# Exploring a nanobody interface with a Chitinophaga protein

The starting design is a 121-residue nanobody that lies across the strands and loops of a secreted Chitinophaga protein (a Por secretion system target), possibly one domain of it. Nothing here is measured in a lab: structures and outcomes alike are computed.

Target: MDQWSFILVASQLAGIFSVGEKAYTIRQDGAYANRFEISVAGDKVRGPVILTVLNDQHIPVRIIPFEPSSFASAQKVQLTGLPSGKYIFNFSLTGKAGEKAFEIRQE

Starting nanobody: QVQLVESGGGSVQAGGSLRLSCAASGVDSSRSMMGWFRQAPGKQREFVAAILLSSGRTYYADSVKGRFTITRDNAKNTMYLQMDSLKPEDTAVYYCNAQARGRSGLLDDYWGQGTQVTVSS

The predicted pose of the binder on its target:
């Protein structure tokens, strides 16, 4: 687990990291700070997949469920209507979740 | 094109009930989420409840769990929010929400015009 915690920290620039049971990436677009690409590594995604976006008060401001079969390709998400600021992305795969913070900027 | 029209808002005393409706068109029921969000003055729009149209699975904000129930009429593209045991803190504009994929392949949110709910003590 210490190796995976190290990999999580070291992989932030590319948005590629492995957390817990399944590897996934959340990559913020370089040109559009409110756009994200989510990929899941591995064969088949089974069970519920949910992205929860929380504000800095830990209030859910977006809930984005995905069909598991959608991750045959990367999923592209745009978060319009959120004030610019820091948000916590809680990505849940089959009931296990990882969290990562992003700065969203609306132009 | 996605269109969402809310109805059923109004004023009620604390402890009372209201039922909100959202009539939807242009939403692909097999791959869409619909839900309710609310915005009180000076606050950010916050999640209330959601339903996956494909499975019927529901999700609730902690602040409303056990008091609010989201349902869908299978014969109609209409979603409901039953709100029981209302509190003054529930006072807000309630927005119907749908998530759908645009032509660029991006998932994005679509919103209704909002319906006012006012709960007086």
């Amino acid at each position: 687990m210490d190796q995976w915690s190290f990999i999580l920290v070291a992989s932030q620039l590319a948005g590629i990291f492995s957390v817990g049971e399944k590897a996934y990436t959340i990559r913020q677009d370089g040109a559009y700070a409110n756009r994200f690409e989510i990929s899941v590594a591995g064969d088949k995604v089974r069970g519920p997949v949910i992205l929860t976006v929380l504000n800095d008060q830990h209030i859910p401001v977006r809930i984005i469920p995905f069909e598991p079969s959608s991750f045959a390709s990367a999923q592209k998400v745009q978060l319009t209507g959120l004030p610019s600021g820091k948000y916590i992305f809680n990505f849940s795969l089959t009931g296990k979740a990882g969290e990562k913070a992003f700065e969203i900027r609306q132009e | 094109q996605v269109q969402l029209v809310e109805s059923g808002g109004g004023s009620v005393q604390a402890g009372g009930s209201l039922r909100l409706s959202c009539a939807a068109s242009g939403v692909d029921s097999s791959r869409s989420m619909m839900g309710w969000f609310r915005q009180a003055p000076g606050k950010q729009r916050e999640f209330v409840a959601a339903i996956l149209l494909s499975s019927g699975r529901t999700y609730y904000a902690d602040s409303v769990k056990g008091r609010f129930t989201i349902t869908r009429d299978n014969a109609k593209n209409t979603m409901y929010l039953q709100m029981d045991s209302l509190k003054p803190e529930d006072t807000a504009v309630y927005y119907c929400n749908a998530q759908a994929r645009g032509r660029s392949g991006l998932l994005d949110d679509y919103w209704g015009q909002g319906t006012q709910v006012t709960v007086s003590s």

Numbering is sequential along each chain, and residues are the nanobody's unless assigned to the target. Framework residues F37, Q44, E46 and F47 sit around target residues 59–63. Of the three binding loops, CDR1 touches target P65, CDR2 reaches target I50 and E67, and CDR3 runs beside the target's Q75–Q78 strand.

## Step 1: R31K, Y59W, R101I, D108T

Problem: What comes of changing all three loops together?

Solution: The predicted effect is negative, and no reliable pose emerges. Isoleucine cannot reproduce R101's side-chain hydrogen bonding to target Q75, and tryptophan may crowd target I50, where Y59 rests.

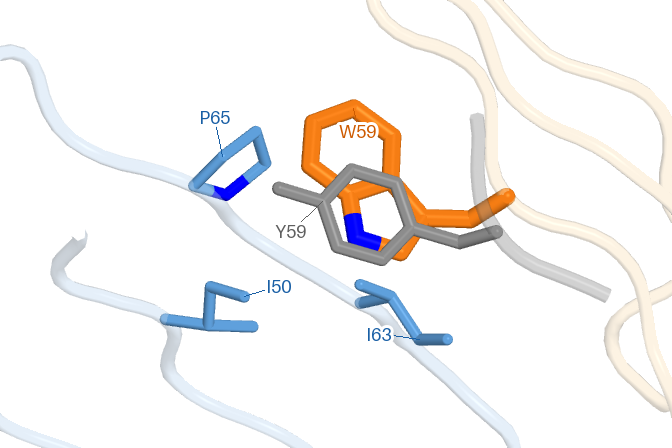
Y59W near target I50, I63 and P65, with the old side chain gray, the new one orange and target residues blue. Here and below, any dashes link polar atoms that lie close in one sampled model; a bond that most other predictions lack is treated as absent in the text.

## Step 2: L52I, D108P, D109H

Problem: Can CDR3 give up two aspartates while CDR2 takes an isoleucine?

Solution: The modelled interaction gets much weaker, leaving the pose uncertain. D108 hydrogen-bonds to target Q78 and T80, and D109 forms a salt bridge with target R62. Losing that charge pair, or constraining the backbone with proline, could be responsible.

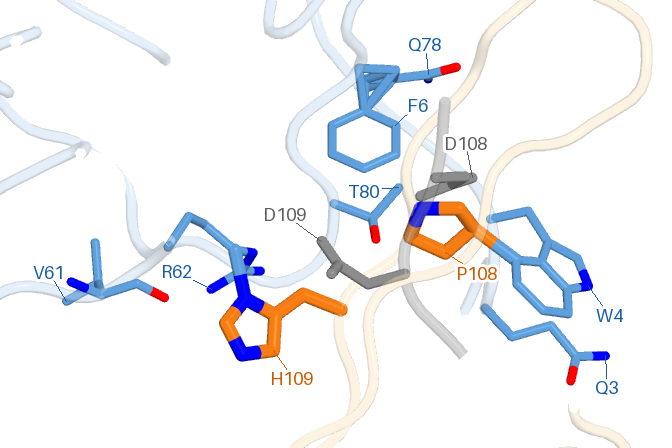
D108P and D109H near target R62, Q78 and T80.

## Step 3: Q99L, L106M, L107N

Problem: What if CDR3's polar and oily side chains are redistributed?

Solution: The predicted effect is strongly negative, with no dependable placement. Originally, Q99 hydrogen-bonds to the backbone of target I63, and L107 pairs backbones with target K76 and Q78. Leucine cannot supply the former bond, and asparagine may unsettle the pairing.

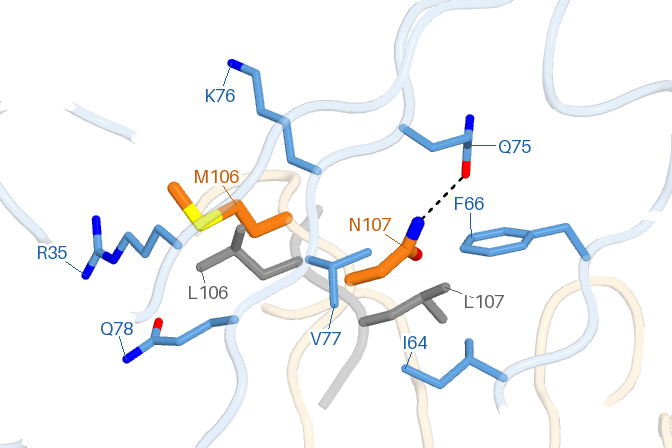
L107N and L106M beside target R35 and Q75–Q78.

## Step 4: Q99L, R101P

Problem: Does the beginning of CDR3 suit nonpolar residues?

Solution: A much weaker modelled interaction results. The pose is unresolved, but neither new side chain can hydrogen-bond, so the links to target I63 and Q75 are probably forfeited.

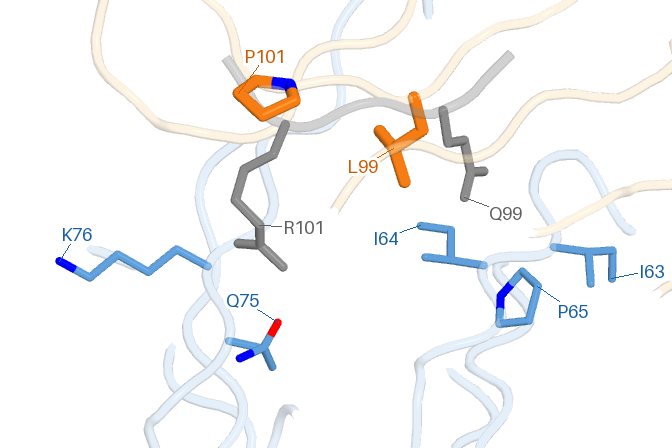
Q99L and R101P near target I63, I64 and Q75.

## Step 5: M33I, Q99F

Problem: How does an aromatic 99 fare alongside a branched CDR1 residue?

Solution: The predicted effect is negative, without a trustworthy pose. Phenylalanine lacks the amide that bonds to target I63, while isoleucine may fit target P65 less well than flexible M33.

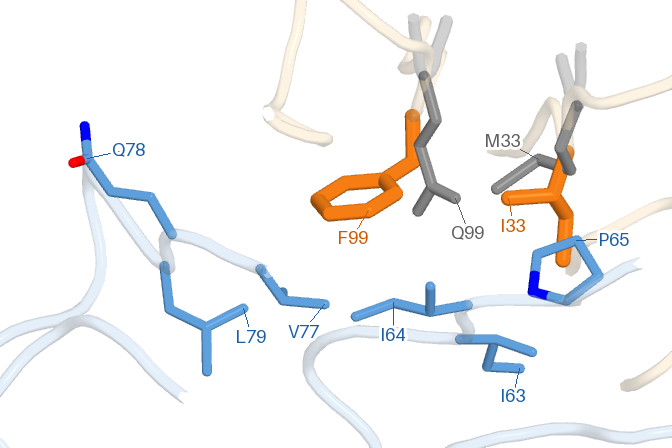
Q99F and M33I near target I63, I64 and P65.

## Step 6: M33I, Q99W, L106G

Problem: What if that CDR1 change accompanies more bulk at 99 and none at 106?

Solution: The modelled interaction weakens, and its geometry is unclear. Tryptophan displaces Q99's amide, and glycine removes the side chain lying against target R35, K76 and Q78. Either might contribute.

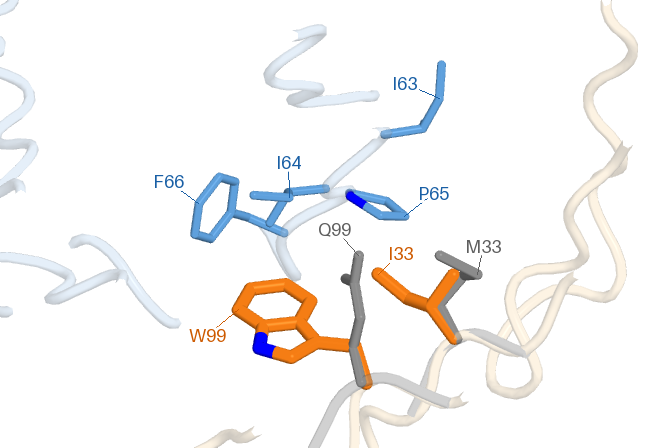
Q99W and M33I, overlaid on the earlier pose, near target I63–F66.

## Step 7: L106D, L107R

Problem: Can CDR3's neighbouring leucines become charged?

Solution: The predicted effect is sharply negative. No pose is convincing, but both leucines lie along target K76–Q78, where partly burying charges would plausibly cost more than it returns.

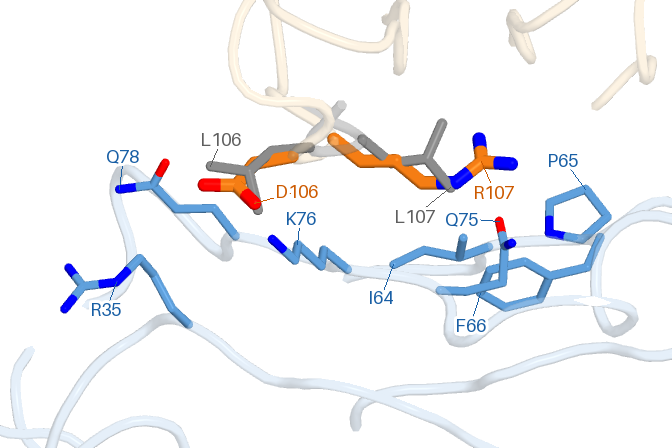
L107R and L106D near target R35, F66, K76 and Q78.

## Step 8: R31K, S54G, Q99L, L107D

Problem: How does an acidic 107 combine with substitutions in every loop?

Solution: The modelled interaction becomes far weaker, with no settled pose. The side chains that hydrogen-bond to target E67 (S54) and I63 (Q99) disappear. Aspartate, a poor strand former, may also disturb the backbone pairing at 107.

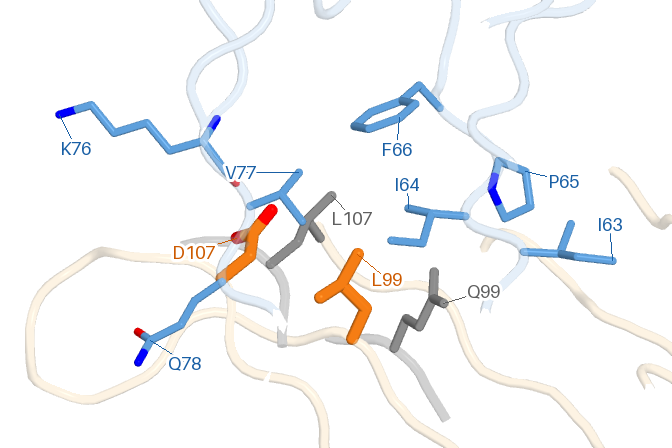
L107D and Q99L near target I63 and K76–Q78.

## Step 9: Y59N, L107E, D109S

Problem: What do these polar replacements in CDR2 and CDR3 do?

Solution: Their predicted effect is strongly negative, so the starting design remains the current lead. With the pose in doubt, possible causes include less cover for target I50, a charge beside the K76–Q78 strand of the target, and no salt bridge to target R62.

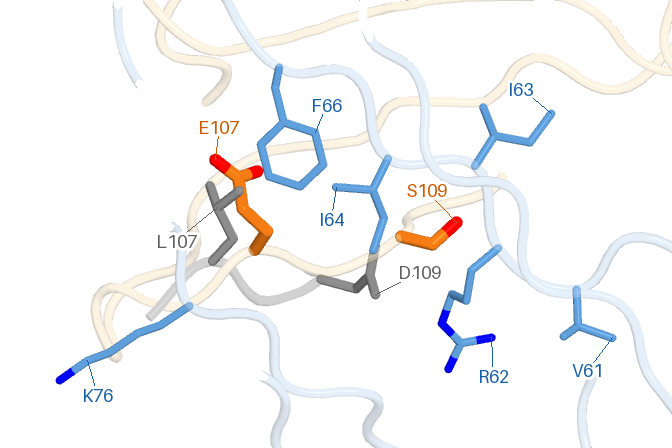
L107E and D109S near target R62, F66 and K76.

## Step 10: L106F, D108Y

Problem: Is there room for two aromatic rings in CDR3?

Solution: The modelled interaction gets much stronger, and this becomes the current lead. F106 keeps leucine's contacts with target R35, K76 and Q78 and adds target V77. Y108 leans on target Q78 and hydrogen-bonds to it, though the bond to target T80 goes. Nearby, S104 gains a backbone hydrogen bond to target K76, and L107 meets target V77. Fuller coverage of this strand probably explains the pair's gain.

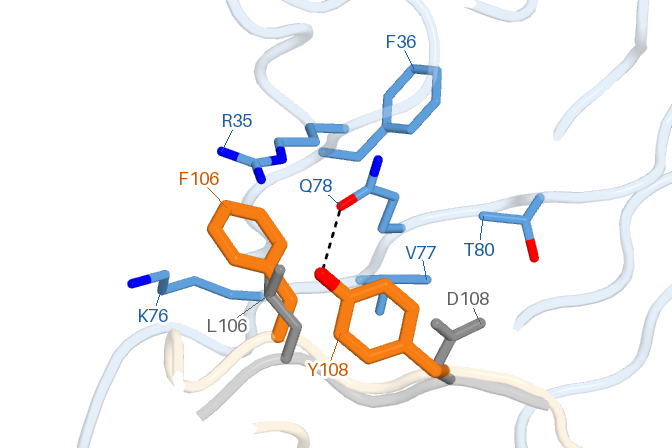
L106F and D108Y beside target R35, K76–Q78 and T80.

## Step 11: L52G, S55D, F106G, Y108D

Problem: How do glycines and aspartates fare in CDR2 and CDR3?

Solution: The predicted effect is heavily negative, and placement is unreliable. Both rings leave the target strand. In the current lead, L52 and S55 contact target E67, which an aspartate at 55 might repel.

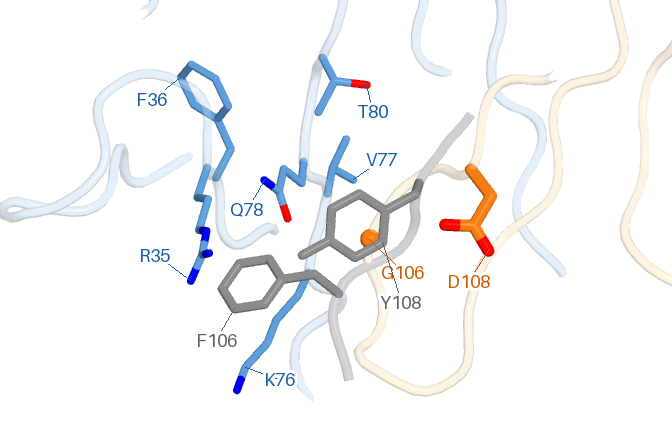
F106G and Y108D near target R35 and K76–Q78.

## Step 12: S55N, F106T, Y108D

Problem: Can smaller polar residues replace the rings, with asparagine at 55?

Solution: The modelled interaction is far weaker, again without a firm pose. Position 55 stays neutral here, suggesting that lost aromatic contact with target K76–Q78 is the shared difficulty.

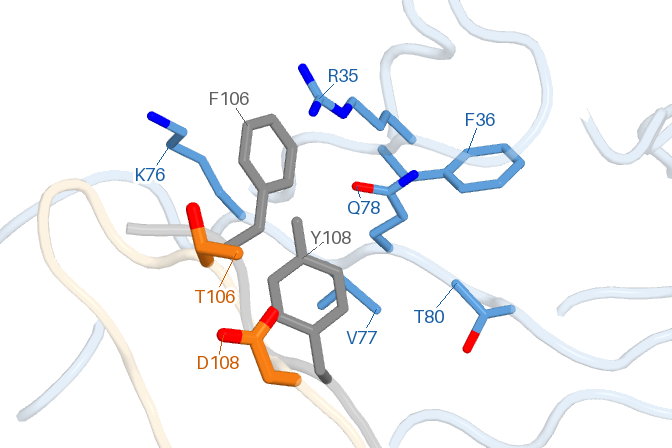
F106T and Y108D, overlaid on the earlier pose, near target R35 and K76–Q78.

## Step 13: S54L, L107W

Problem: What does extra hydrophobic bulk in CDR2 and CDR3 bring?

Solution: It brings a large negative predicted effect. W107 keeps the backbone pairing and reaches target F66 and Q75, but L54 loses serine's hydrogen bond to target E67. Q44 also lets go of target P83 and Y87, and E46 of target I59. The local gains may come at the expense of the framework's seating.

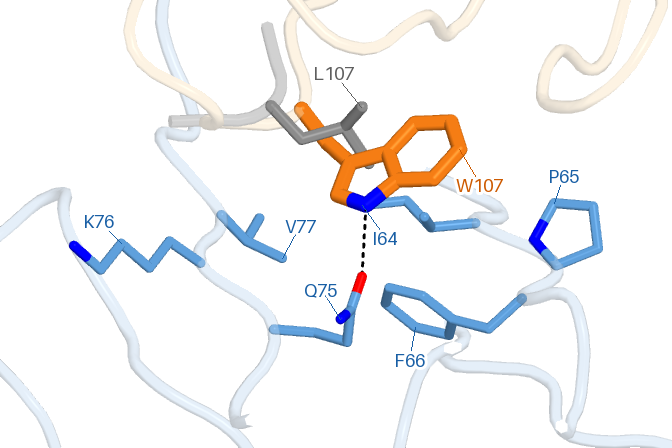
L107W near target F66, Q75 and V77.

## Step 14: R57Q, R101Q, L107V

Problem: What if two arginines become glutamines and 107 shrinks?

Solution: The modelled interaction weakens greatly. V107 preserves leucine's contacts, so the cause may lie elsewhere. Q101 drops the hydrogen bonds to target Q75 and K76, S104 loses its bond to target K76, and Q57 leaves target P48, merely grazing target Q3.

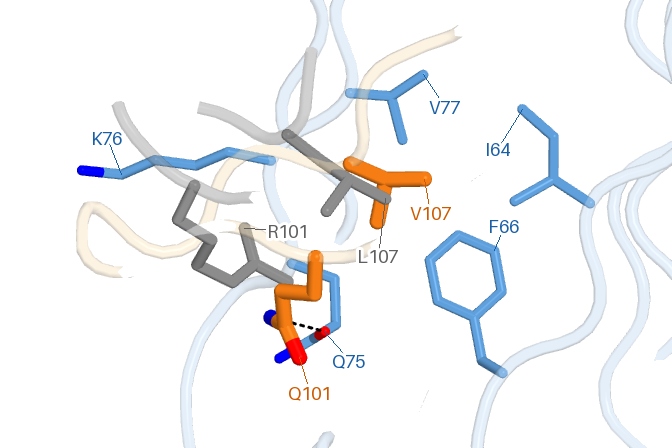
L107V and R101Q near target Q75, K76 and V77.

## Step 15: M33A, S104N, Y108V

Problem: How does trimming 33 and 108 combine with an amide at 104?

Solution: The predicted effect is positive, and all three substitutions join the current lead. A33 still meets target P65, which L52 now reaches too. Yet N104 and V108 give up hydrogen bonds to target K76 and Q78, respectively, and only brush the surface. The contacts do not readily explain the gain.

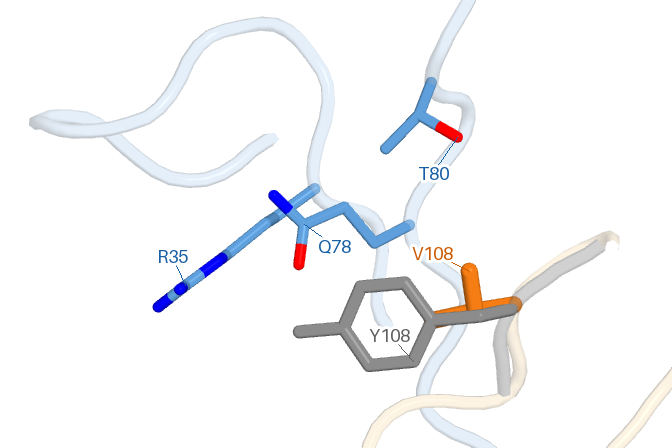
Y108V near target R35, Q78 and T80.

## Step 16: L52I, R57Y, N104T

Problem: What follows from reshaping CDR2 and placing threonine at 104?

Solution: The modelled interaction gets weaker. T104 restores the backbone hydrogen bond to target K76, but I52 loses touch with target E67, and Y57 only skims target P48, where arginine rested. The CDR2 losses may outweigh the recovered bond.

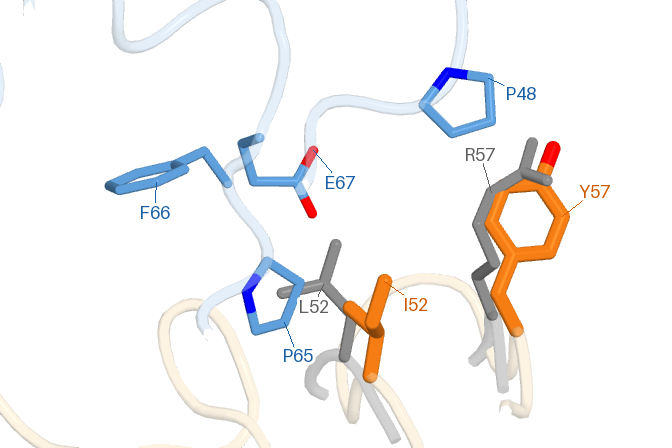
L52I and R57Y near target P48, P65 and E67.

## Step 17: M34L, L52R, A100P, G102D

Problem: How does a basic 52 fare with changes in CDR1 and CDR3?

Solution: The modelled interaction strengthens, and all four substitutions are kept. R52 stays against target P65, hydrogen-bonds to the backbone of target F66 and forms a salt bridge with target E67. L34 and P100 make no lasting contact, and D102 just grazes target Q78. Elsewhere, Y59 gains target I63 and L107 gains target F66, while R101 loses its bond to target K76. R52 is the likeliest contributor, though it is never tested alone.

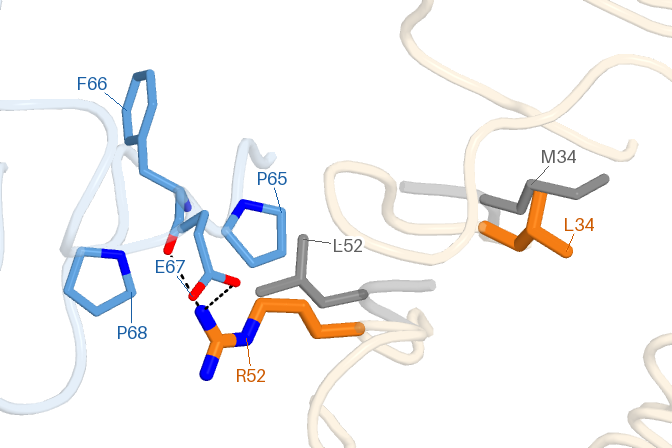
L52R and M34L with target P65–P68.

## What this target wants

The best design overall comes from step 17 and carries M33A, M34L, L52R, A100P, G102D, S104N, L106F and Y108V. Its modelled interaction is far stronger than the starting design's, and its pose is confidently predicted.

Final nanobody: QVQLVESGGGSVQAGGSLRLSCAASGVDSSRSALGWFRQAPGKQREFVAAIRLSSGRTYYADSVKGRFTITRDNAKNTMYLQMDSLKPEDTAVYYCNAQPRDRNGFLVDYWGQGTQVTVSS

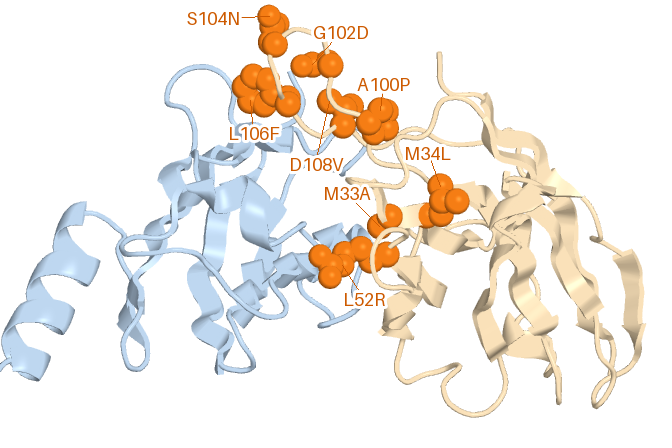
The final complex, with the target pale blue, the nanobody pale orange and substituted side chains as orange spheres.

The predictions favor a CDR3 that pairs with target K76–Q78, with aromatic F106 covering the strand and medium-sized, hydrophobic L107 making the backbone bonds. Position 108 need not be acidic or aromatic. Polar anchors surround this core: Q99 for the backbone of target I63, R101 for target Q75, and acidic D109 for target R62.

In CDR2, they favor basic R52 and hydrogen-bonding S54 at target E67, with R57 against target P48 and Y59 over target I50, I63 and P65. Framework residues F37, Q44, E46 and F47, never varied, hold the remaining patch.

Designs fare worse in the predictions when they include a hydrophobic 99, a replaced R101 or D109, a small or charged 106, or a polar or oversized 107. Because substitutions always arrive in groups, each of these preferences is an inference.